Researcher: The target is an aspartate/glutamate racemase family protein from Gammaproteobacteria, possibly just one domain of it, and the binder is a 68-residue minibinder.

Target sequence: MKTTGVIMLNTRFPRLVGDIGNPASFRGKVDYVKLEKSRVGNIVGPTIAMDLVEEILQAAIGLESRGAGLITTSCGFLGPVQSRVQARLGVPFIASSLALIPLLRTLHGGDSAIGVLTFDSRKLTPEHFCGNHSRQLAVAGIENGRELHRVISNDEEALNPVLALADVLQAADALTTNHPDLRCLLLECTNLSPYKPSLRKRSGLPVYDLVDTLNWLAGA

Starting design: MVSFKEIVRRIKEKVGDDPEDLLRFLVILSVYGYVNPFAPYSEETVEKILKMADEFKKKVDPERAAAQ

Folding the sequences together gives this model.
């Protein structure tokens, strides 16, 4: 099993088992590094400040030098740094589950078969898709929920998992109702991963995320 | 030369139709440099990929049995 290096946002909100920030979500060893200058508010948006990009680069290089065999981030909104960070590393780097889209479009018959669940659909732009964006991709976010978006946005120290689950299922229902041709769900936000079993049961669809991808690659 | 779509069809013949198993295998191939969805493949490369699919299936089948 390769060690997975995870570049974490500087956050305090609870991370349930299944979340990328919880070591129990991984089959192998995990090395965490915190981006001290990062907050949800300065990462989730259309641009990332260059000093923060440099902090990400140094964190990734440090993780590799400590023996990480693959490297990732805790936030899919870091997708825009994918190419720049990978260019500095000799091990695989995956900034976002949105990098899976080329494989998913082949497996499921096109971009219209893929439903993306994100943290905030109003803030997710084509640049976040690692070069894989198309207008056929269906997108919904948890921004209209009662609990999870607020807890993450405000970096609150408590999370009601029953209310958070309801928020995630609400977003998935909106996506599947408006897009009856969907054949799978892709979780852009790593904080949605704890709810994968419920999402599968509710939607009847395969559900893909970054955490499963990392566990598969670490064991290869 | 063999297309990516045809390689996926041949992989399904060895691994089965479970989309999670297929994605798992394809992710491993993609990250470690065996698969490019935009380029055709030589028959030699296809043969190597299909041997890897056989080995992947041998790994996945015991994992499922142990989980029951």

How does the binder sit?

Modeller: Every structure and every statement about binding here comes from computation, not experiment. The binder lays its second helix across a largely hydrophobic, helical face of the target. Binder Leu22, Leu23, Leu26 and Val27 cover a patch formed by target Leu103, Leu104 and Leu107, with Leu23 also reaching target Tyr208 and Trp216. Near the start of that helix, Pro19 meets target His108, while Glu20 and Arg24 lie against Trp216.

Further along, binder Ile28 touches target Ala220, and Val31 and Tyr32 rest on target Pro92 and Leu217. From the binder's other helices, Phe4 contacts target Thr106 and Lys59 hydrogen-bonds to the backbone of target Gly219.

Researcher: With this design as the parent sequence, what does Phe4Gly do?

Modeller: The variant is far less likely to bind, by the model. In the parent sequence, the Phe4 ring extends from the first helix to target Thr106. With glycine there, the binder can no longer be placed reliably. Glycine removes the whole side chain and favors helices poorly, so the loss may involve both the contact and the binder's own stability.

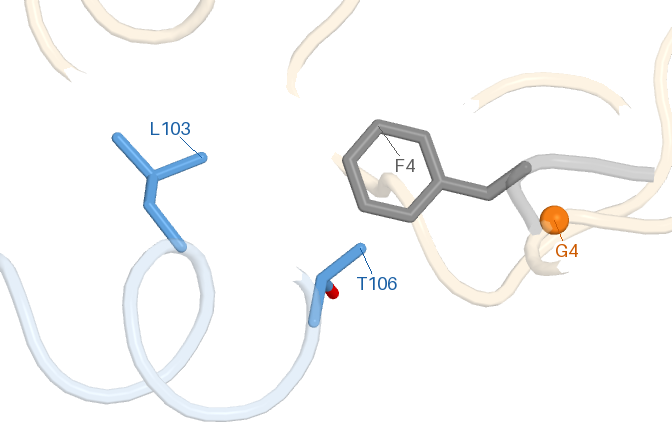
Phe4Gly is shown near target Leu103 and Thr106, with the old side chain gray, the new one orange and target residues blue. The close-ups each come from a single predicted structure, whose polar contacts are dashed; the text follows the consensus of the predictions, so the two can differ.

Researcher: What about Glu20Gly, in the second helix?

Modeller: Predicted binding is greatly reduced, and no dependable arrangement of the complex emerges. Binder Glu20 lies against target Trp216, where even a charged residue can offer its carbon stem to the ring. Glycine presumably gives up that cover while loosening the start of the main contact helix.

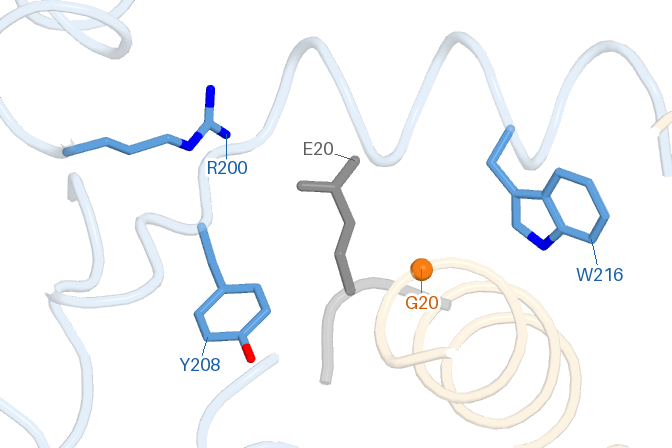
Glu20Gly is shown with target Arg200, Tyr208 and Trp216.

Researcher: How does Pro19Ala/Leu23Phe fare?

Modeller: It ranks far worse, with the binder's position left uncertain. Binder Pro19 normally touches target His108, and Leu23 sits between the target's leucine patch and its Tyr208 and Trp216 rings. Alanine lacks proline's rigidity, and phenylalanine may crowd a space that leucine fits, but this variant cannot separate those effects.

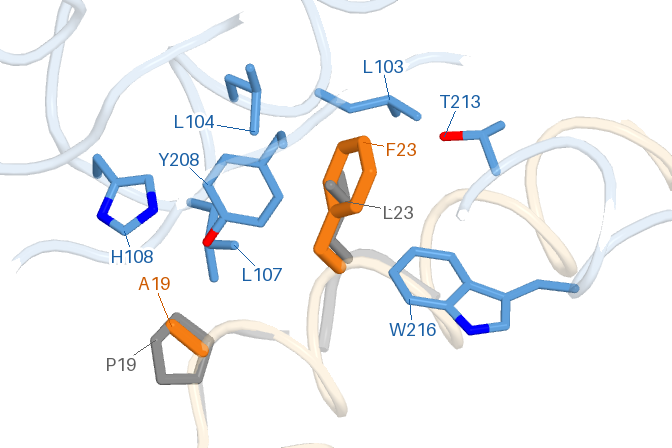
Pro19Ala/Leu23Phe is shown with target residues including Leu103, Leu107, His108, Tyr208 and Trp216.

Researcher: And Glu20Tyr/Leu23Arg?

Modeller: This variant is predicted to bind much more weakly, and the model finds no convincing way to dock it. Tyrosine replaces the glutamate beside target Trp216, while arginine brings a charge to where Leu23 meets leucines and aromatic rings. Burying that charge is a plausible cost, though the tyrosine could also contribute. The starting design remains the parent sequence.

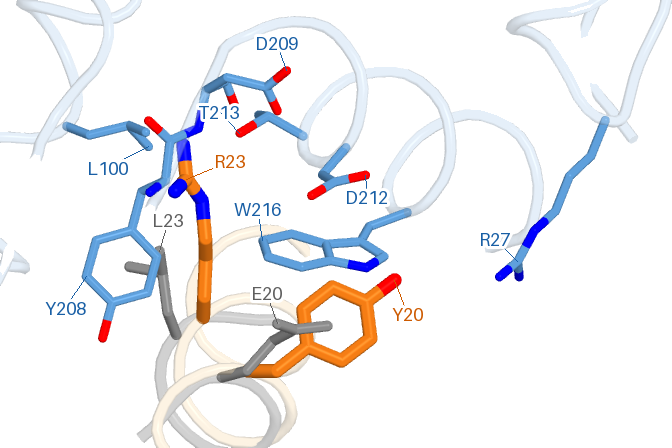
Glu20Tyr/Leu23Arg is laid onto the parent's pose, with target residues including Leu100, Tyr208, Asp212 and Trp216.

Researcher: What happens with Phe38Tyr, in the loop after the second helix?

Modeller: Predicted binding is essentially unchanged. Binder Phe38 has no persistent contact with the target, whereas the tyrosine rests against target Pro102 and hydrogen-bonds to target Asn132. An exposed hydrogen bond may do little more than replace one with water, which could explain the lack of gain. The edit is not kept.

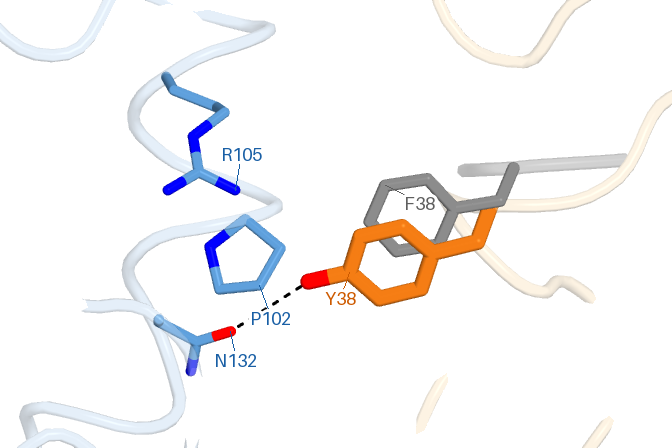
Phe38Tyr is shown with target Pro102, Arg105 and Asn132.

Researcher: What does Ser30Tyr do, in the second helix?

Modeller: Predicted binding is greatly improved. Binder Ser30 only grazes target Leu103, but tyrosine lies against it, and binder Pro37 now meets target Pro102. The likely reason is that a broad ring covers hydrophobic surface that the small, polar serine leaves open, perhaps also settling the neighboring loop. This variant becomes the parent sequence.

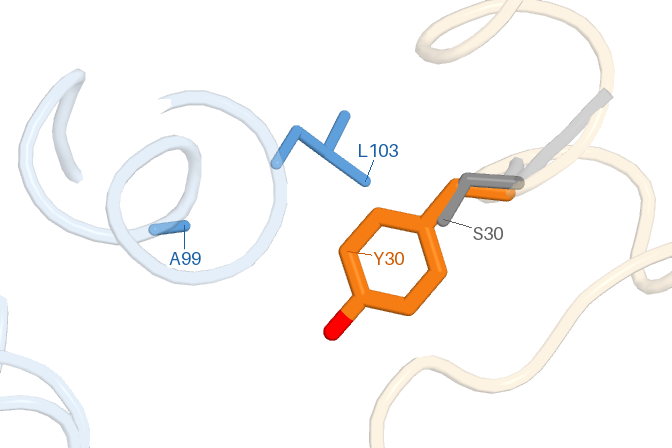
Ser30Tyr is shown with target Ala99 and Leu103.

Researcher: How about Ser42Pro, further along the binder's loop?

Modeller: It ranks better. Neither serine nor proline keeps a contact with the target here, but binder Pro37 gains one with target Leu103. Proline restricts the backbone, so it may hold the loop in a useful shape, an indirect effect that the contacts cannot confirm. Pro42 joins Tyr30 in the parent sequence.

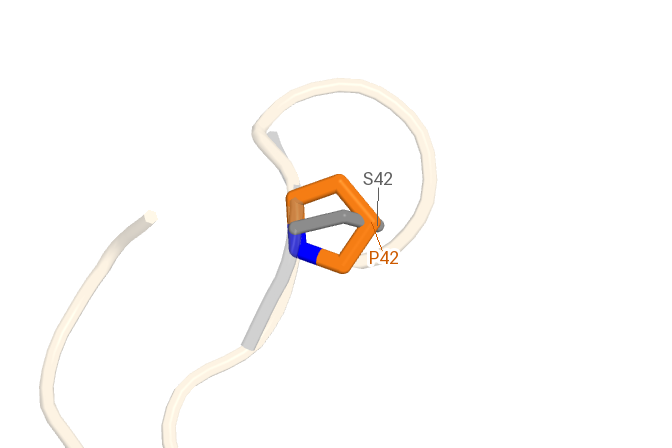
Ser42Pro is shown, with no target residue close enough to be drawn.

Researcher: What comes of Leu23Phe/Tyr32Trp?

Modeller: The pair is predicted to weaken binding. Binder Phe23 retains most of leucine's partners, reaching target Leu100 but losing target Leu107. Trp32 still lies against target Lys2, Pro92 and Leu217, without tyrosine's hydrogen bond to the Leu217 backbone. Both side chains are larger and may fit less comfortably, but neither can be singled out. The parent sequence stays as it is.

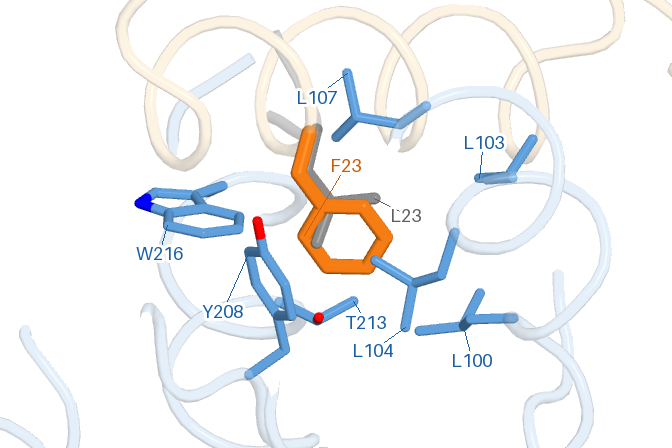
Leu23Phe is shown with target residues including Leu100, Leu103, Leu107, Tyr208 and Trp216.

Researcher: And Leu23Met/Tyr30Ala?

Modeller: By the model, that variant is much less likely to bind. Flexible Met23 keeps all of leucine's partners and adds target Leu100. Ala30 still touches target Leu103, but with a methyl group in place of a ring. Given the gain from Ser30Tyr, losing that ring is the natural suspect, although a cost from methionine cannot be excluded.

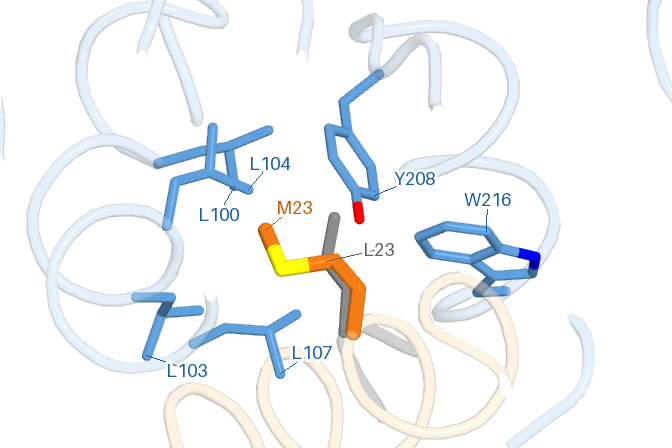
Leu23Met is shown with target Leu100, Leu103, Leu104, Leu107, Tyr208 and Trp216.

Researcher: What does Tyr32Phe do?

Modeller: It ranks about level with the parent sequence, which stays in place. Removing the hydroxyl eliminates the hydrogen bond to the backbone of target Leu217, while the ring stays against target Lys2, Pro92 and Leu217. That suggests the hydrogen bond is dispensable, and that its loss alone is unlikely to explain the result for Leu23Phe/Tyr32Trp.

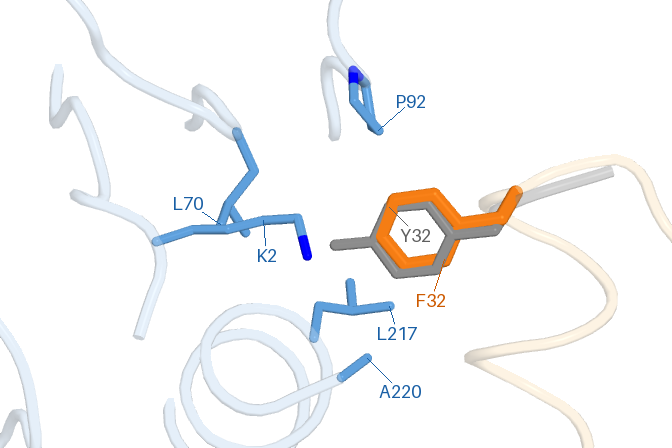
Tyr32Phe is shown with target Lys2, Leu70, Pro92, Leu217 and Ala220.

Researcher: How does Arg24Leu/Val31Leu turn out?

Modeller: Predicted binding is sharply reduced, and the model cannot settle on a bound position. In the parent sequence, Arg24 lies along target Trp216, and Val31 fits against target Pro92 and Leu217. Leucine lacks arginine's reach and charge at the first site and might be too long at the second. Either edit, or both, could be responsible.

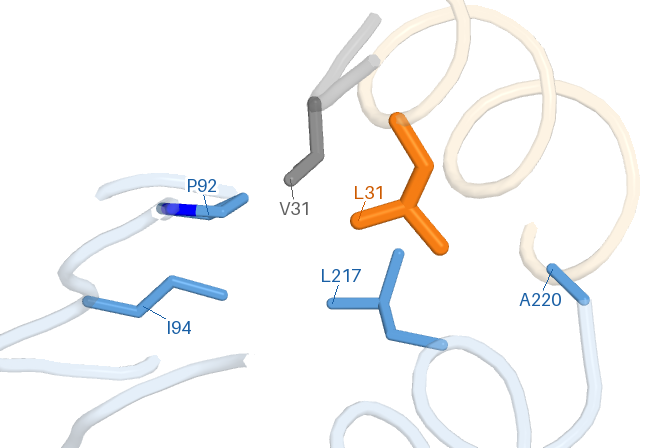
Val31Leu is laid onto the parent's pose, with target Pro92, Ile94, Leu217 and Ala220.

Researcher: What about Tyr30Met?

Modeller: It ranks far worse. Methionine still contacts target Leu103, but binder Pro37 loses its contact with that residue. Binder Val27 trades target Leu217 for Leu100 and Thr213, and binder Tyr32 gains a hydrogen bond to target Lys2, so the interface seems to shift. Taken with serine and alanine, this suggests that position 30 benefits from a broad, rigid ring, and that being hydrophobic is not enough.

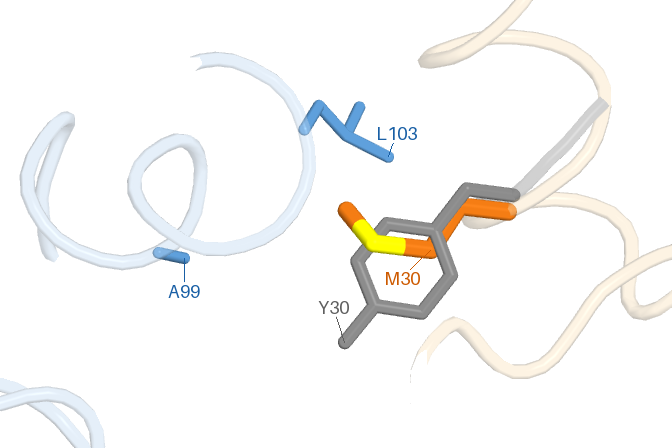
Tyr30Met is shown with target Ala99 and Leu103.

Researcher: What is the effect of Ala39Lys/Pro62Ala?

Modeller: This variant is predicted to bind more tightly. Neither binder position holds a steady contact with the target, before or after. The only new encounter puts binder Glu20 near the like-charged target Asp212, so the contacts do not explain the gain. Alanine may suit the third helix better than proline, and lysine changes the loop's charge, but neither is tested alone. Both pass into the parent sequence.

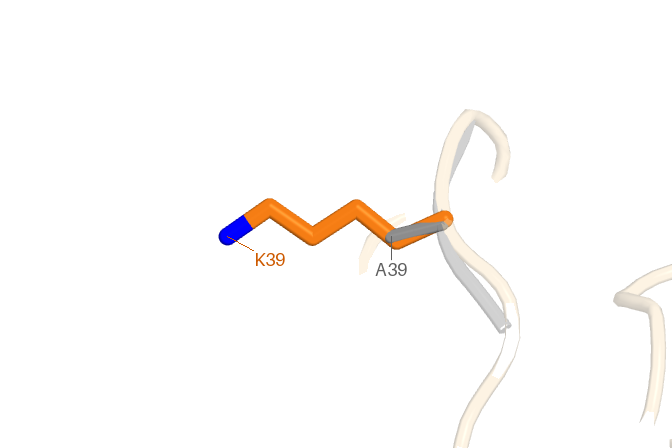
Ala39Lys is shown, with no target residue near enough to be drawn.

Researcher: On that parent sequence, what does Glu20Phe do?

Modeller: Predicted binding stays much the same. Binder Glu20 now has a salt bridge with target Arg200, alongside its closeness to Asp212 and its contact with Trp216. Phenylalanine gives up both the attraction and the repulsion, and lies against target Arg200, Pro206, Tyr208 and Trp216, while binder Val27 picks up target Thr213. The gains and losses may roughly cancel, and the edit is not kept.

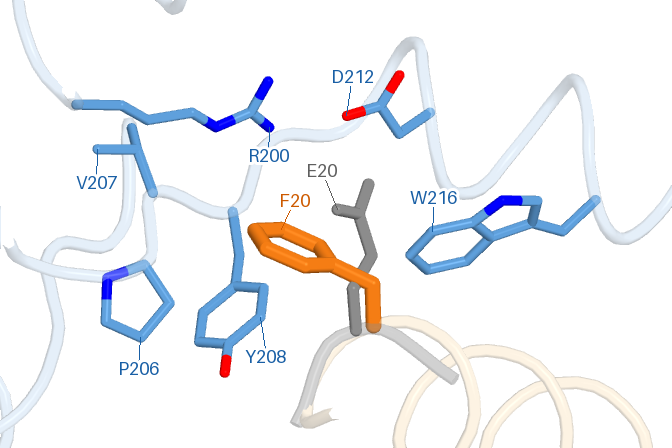
Glu20Phe is shown with target residues including Arg200, Pro206, Tyr208, Asp212 and Trp216.

Researcher: And Glu20Asp?

Modeller: The ranking hardly moves, so glutamate stays. The shorter aspartate keeps contact with target Trp216 but loses both the Arg200 salt bridge and the closeness to Asp212. Binder Pro19 gains target Tyr208, and Val27 gains target Thr213. Glutamate, aspartate and phenylalanine all touch Trp216, so having a side chain there, rather than glycine, seems to matter more than its charge.

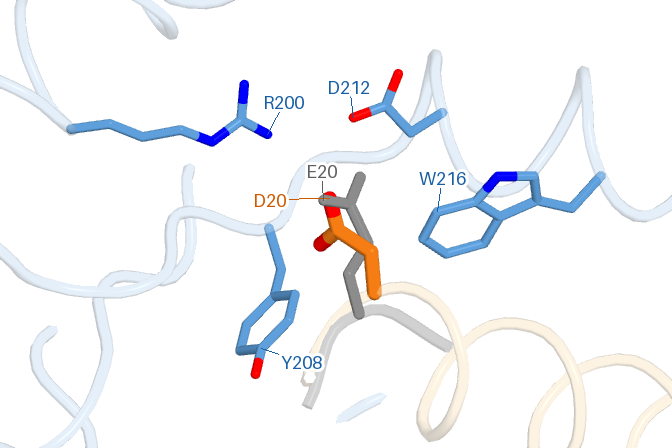
Glu20Asp is shown with target Arg200, Tyr208, Asp212 and Trp216.

Researcher: How does Leu23Ile compare?

Modeller: Predicted binding is about unchanged. Isoleucine meets the same target residues as leucine, namely Leu103, Leu104, Tyr208 and Trp216, and binder Glu20 is no longer close to target Asp212. The site appears to accept a differently branched hydrophobic side chain of the same size. The parent sequence keeps leucine.

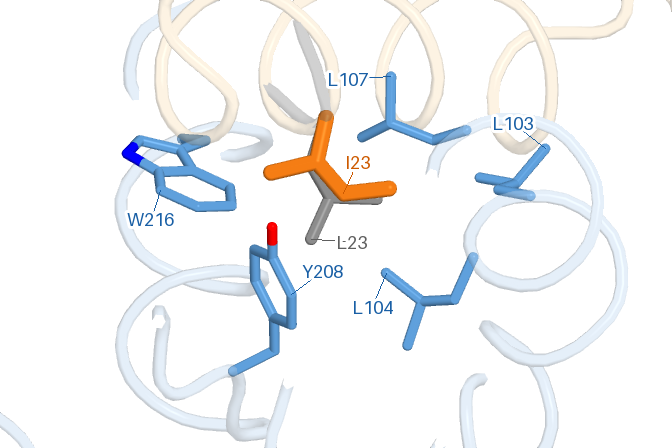
Leu23Ile is shown with target Leu103, Leu104, Leu107, Tyr208 and Trp216.

Researcher: Which design comes out best overall?

Modeller: The one carrying Ser30Tyr/Ala39Lys/Ser42Pro/Pro62Ala. It ranks far better than the starting design, and its predicted interface is confident.

Final design: MVSFKEIVRRIKEKVGDDPEDLLRFLVILYVYGYVNPFKPYPEETVEKILKMADEFKKKVDAERAAAQ

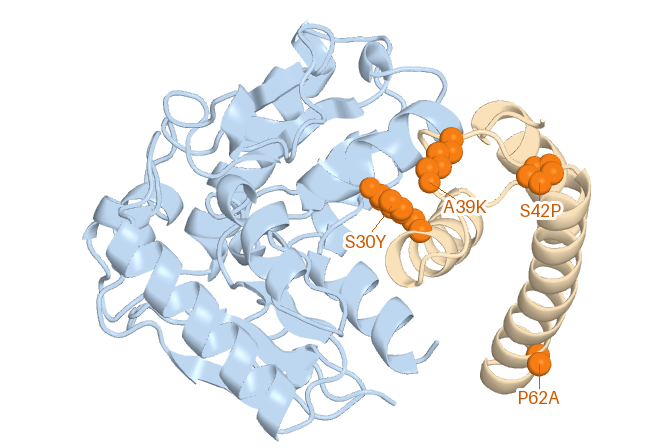
The whole final complex is shown with the target pale blue, the binder pale orange and the side chains that differ from the start as orange spheres.

Researcher: So what does this target want from a binder?

Modeller: The predictions favor a helix with a well-fitted hydrophobic face running from target Leu103, Leu104 and Leu107 across to Trp216 and Leu217. Binder Leu22, Leu23, Leu26 and Val27 form its center, with leucine or isoleucine suiting position 23. The clearest preference is for tyrosine at position 30, over target Leu103. At position 32, tyrosine or phenylalanine serves against target Pro92 and Leu217, and position 20 accepts an acidic side chain or phenylalanine beside Trp216.

Around that center, the predictions favor keeping binder Phe4 against target Thr106 and Pro37 against target Pro102 and Leu103. They also favor Pro42 and the Lys39/Ala62 pair, which seem to act indirectly.

They argue against glycine at positions 4 and 20, and against serine or methionine at 30. Alanine at 30, arginine or phenylalanine at 23, tryptophan at 32 and replacing Pro19, Arg24 or Val31 also deserve caution, though that evidence comes only from paired edits.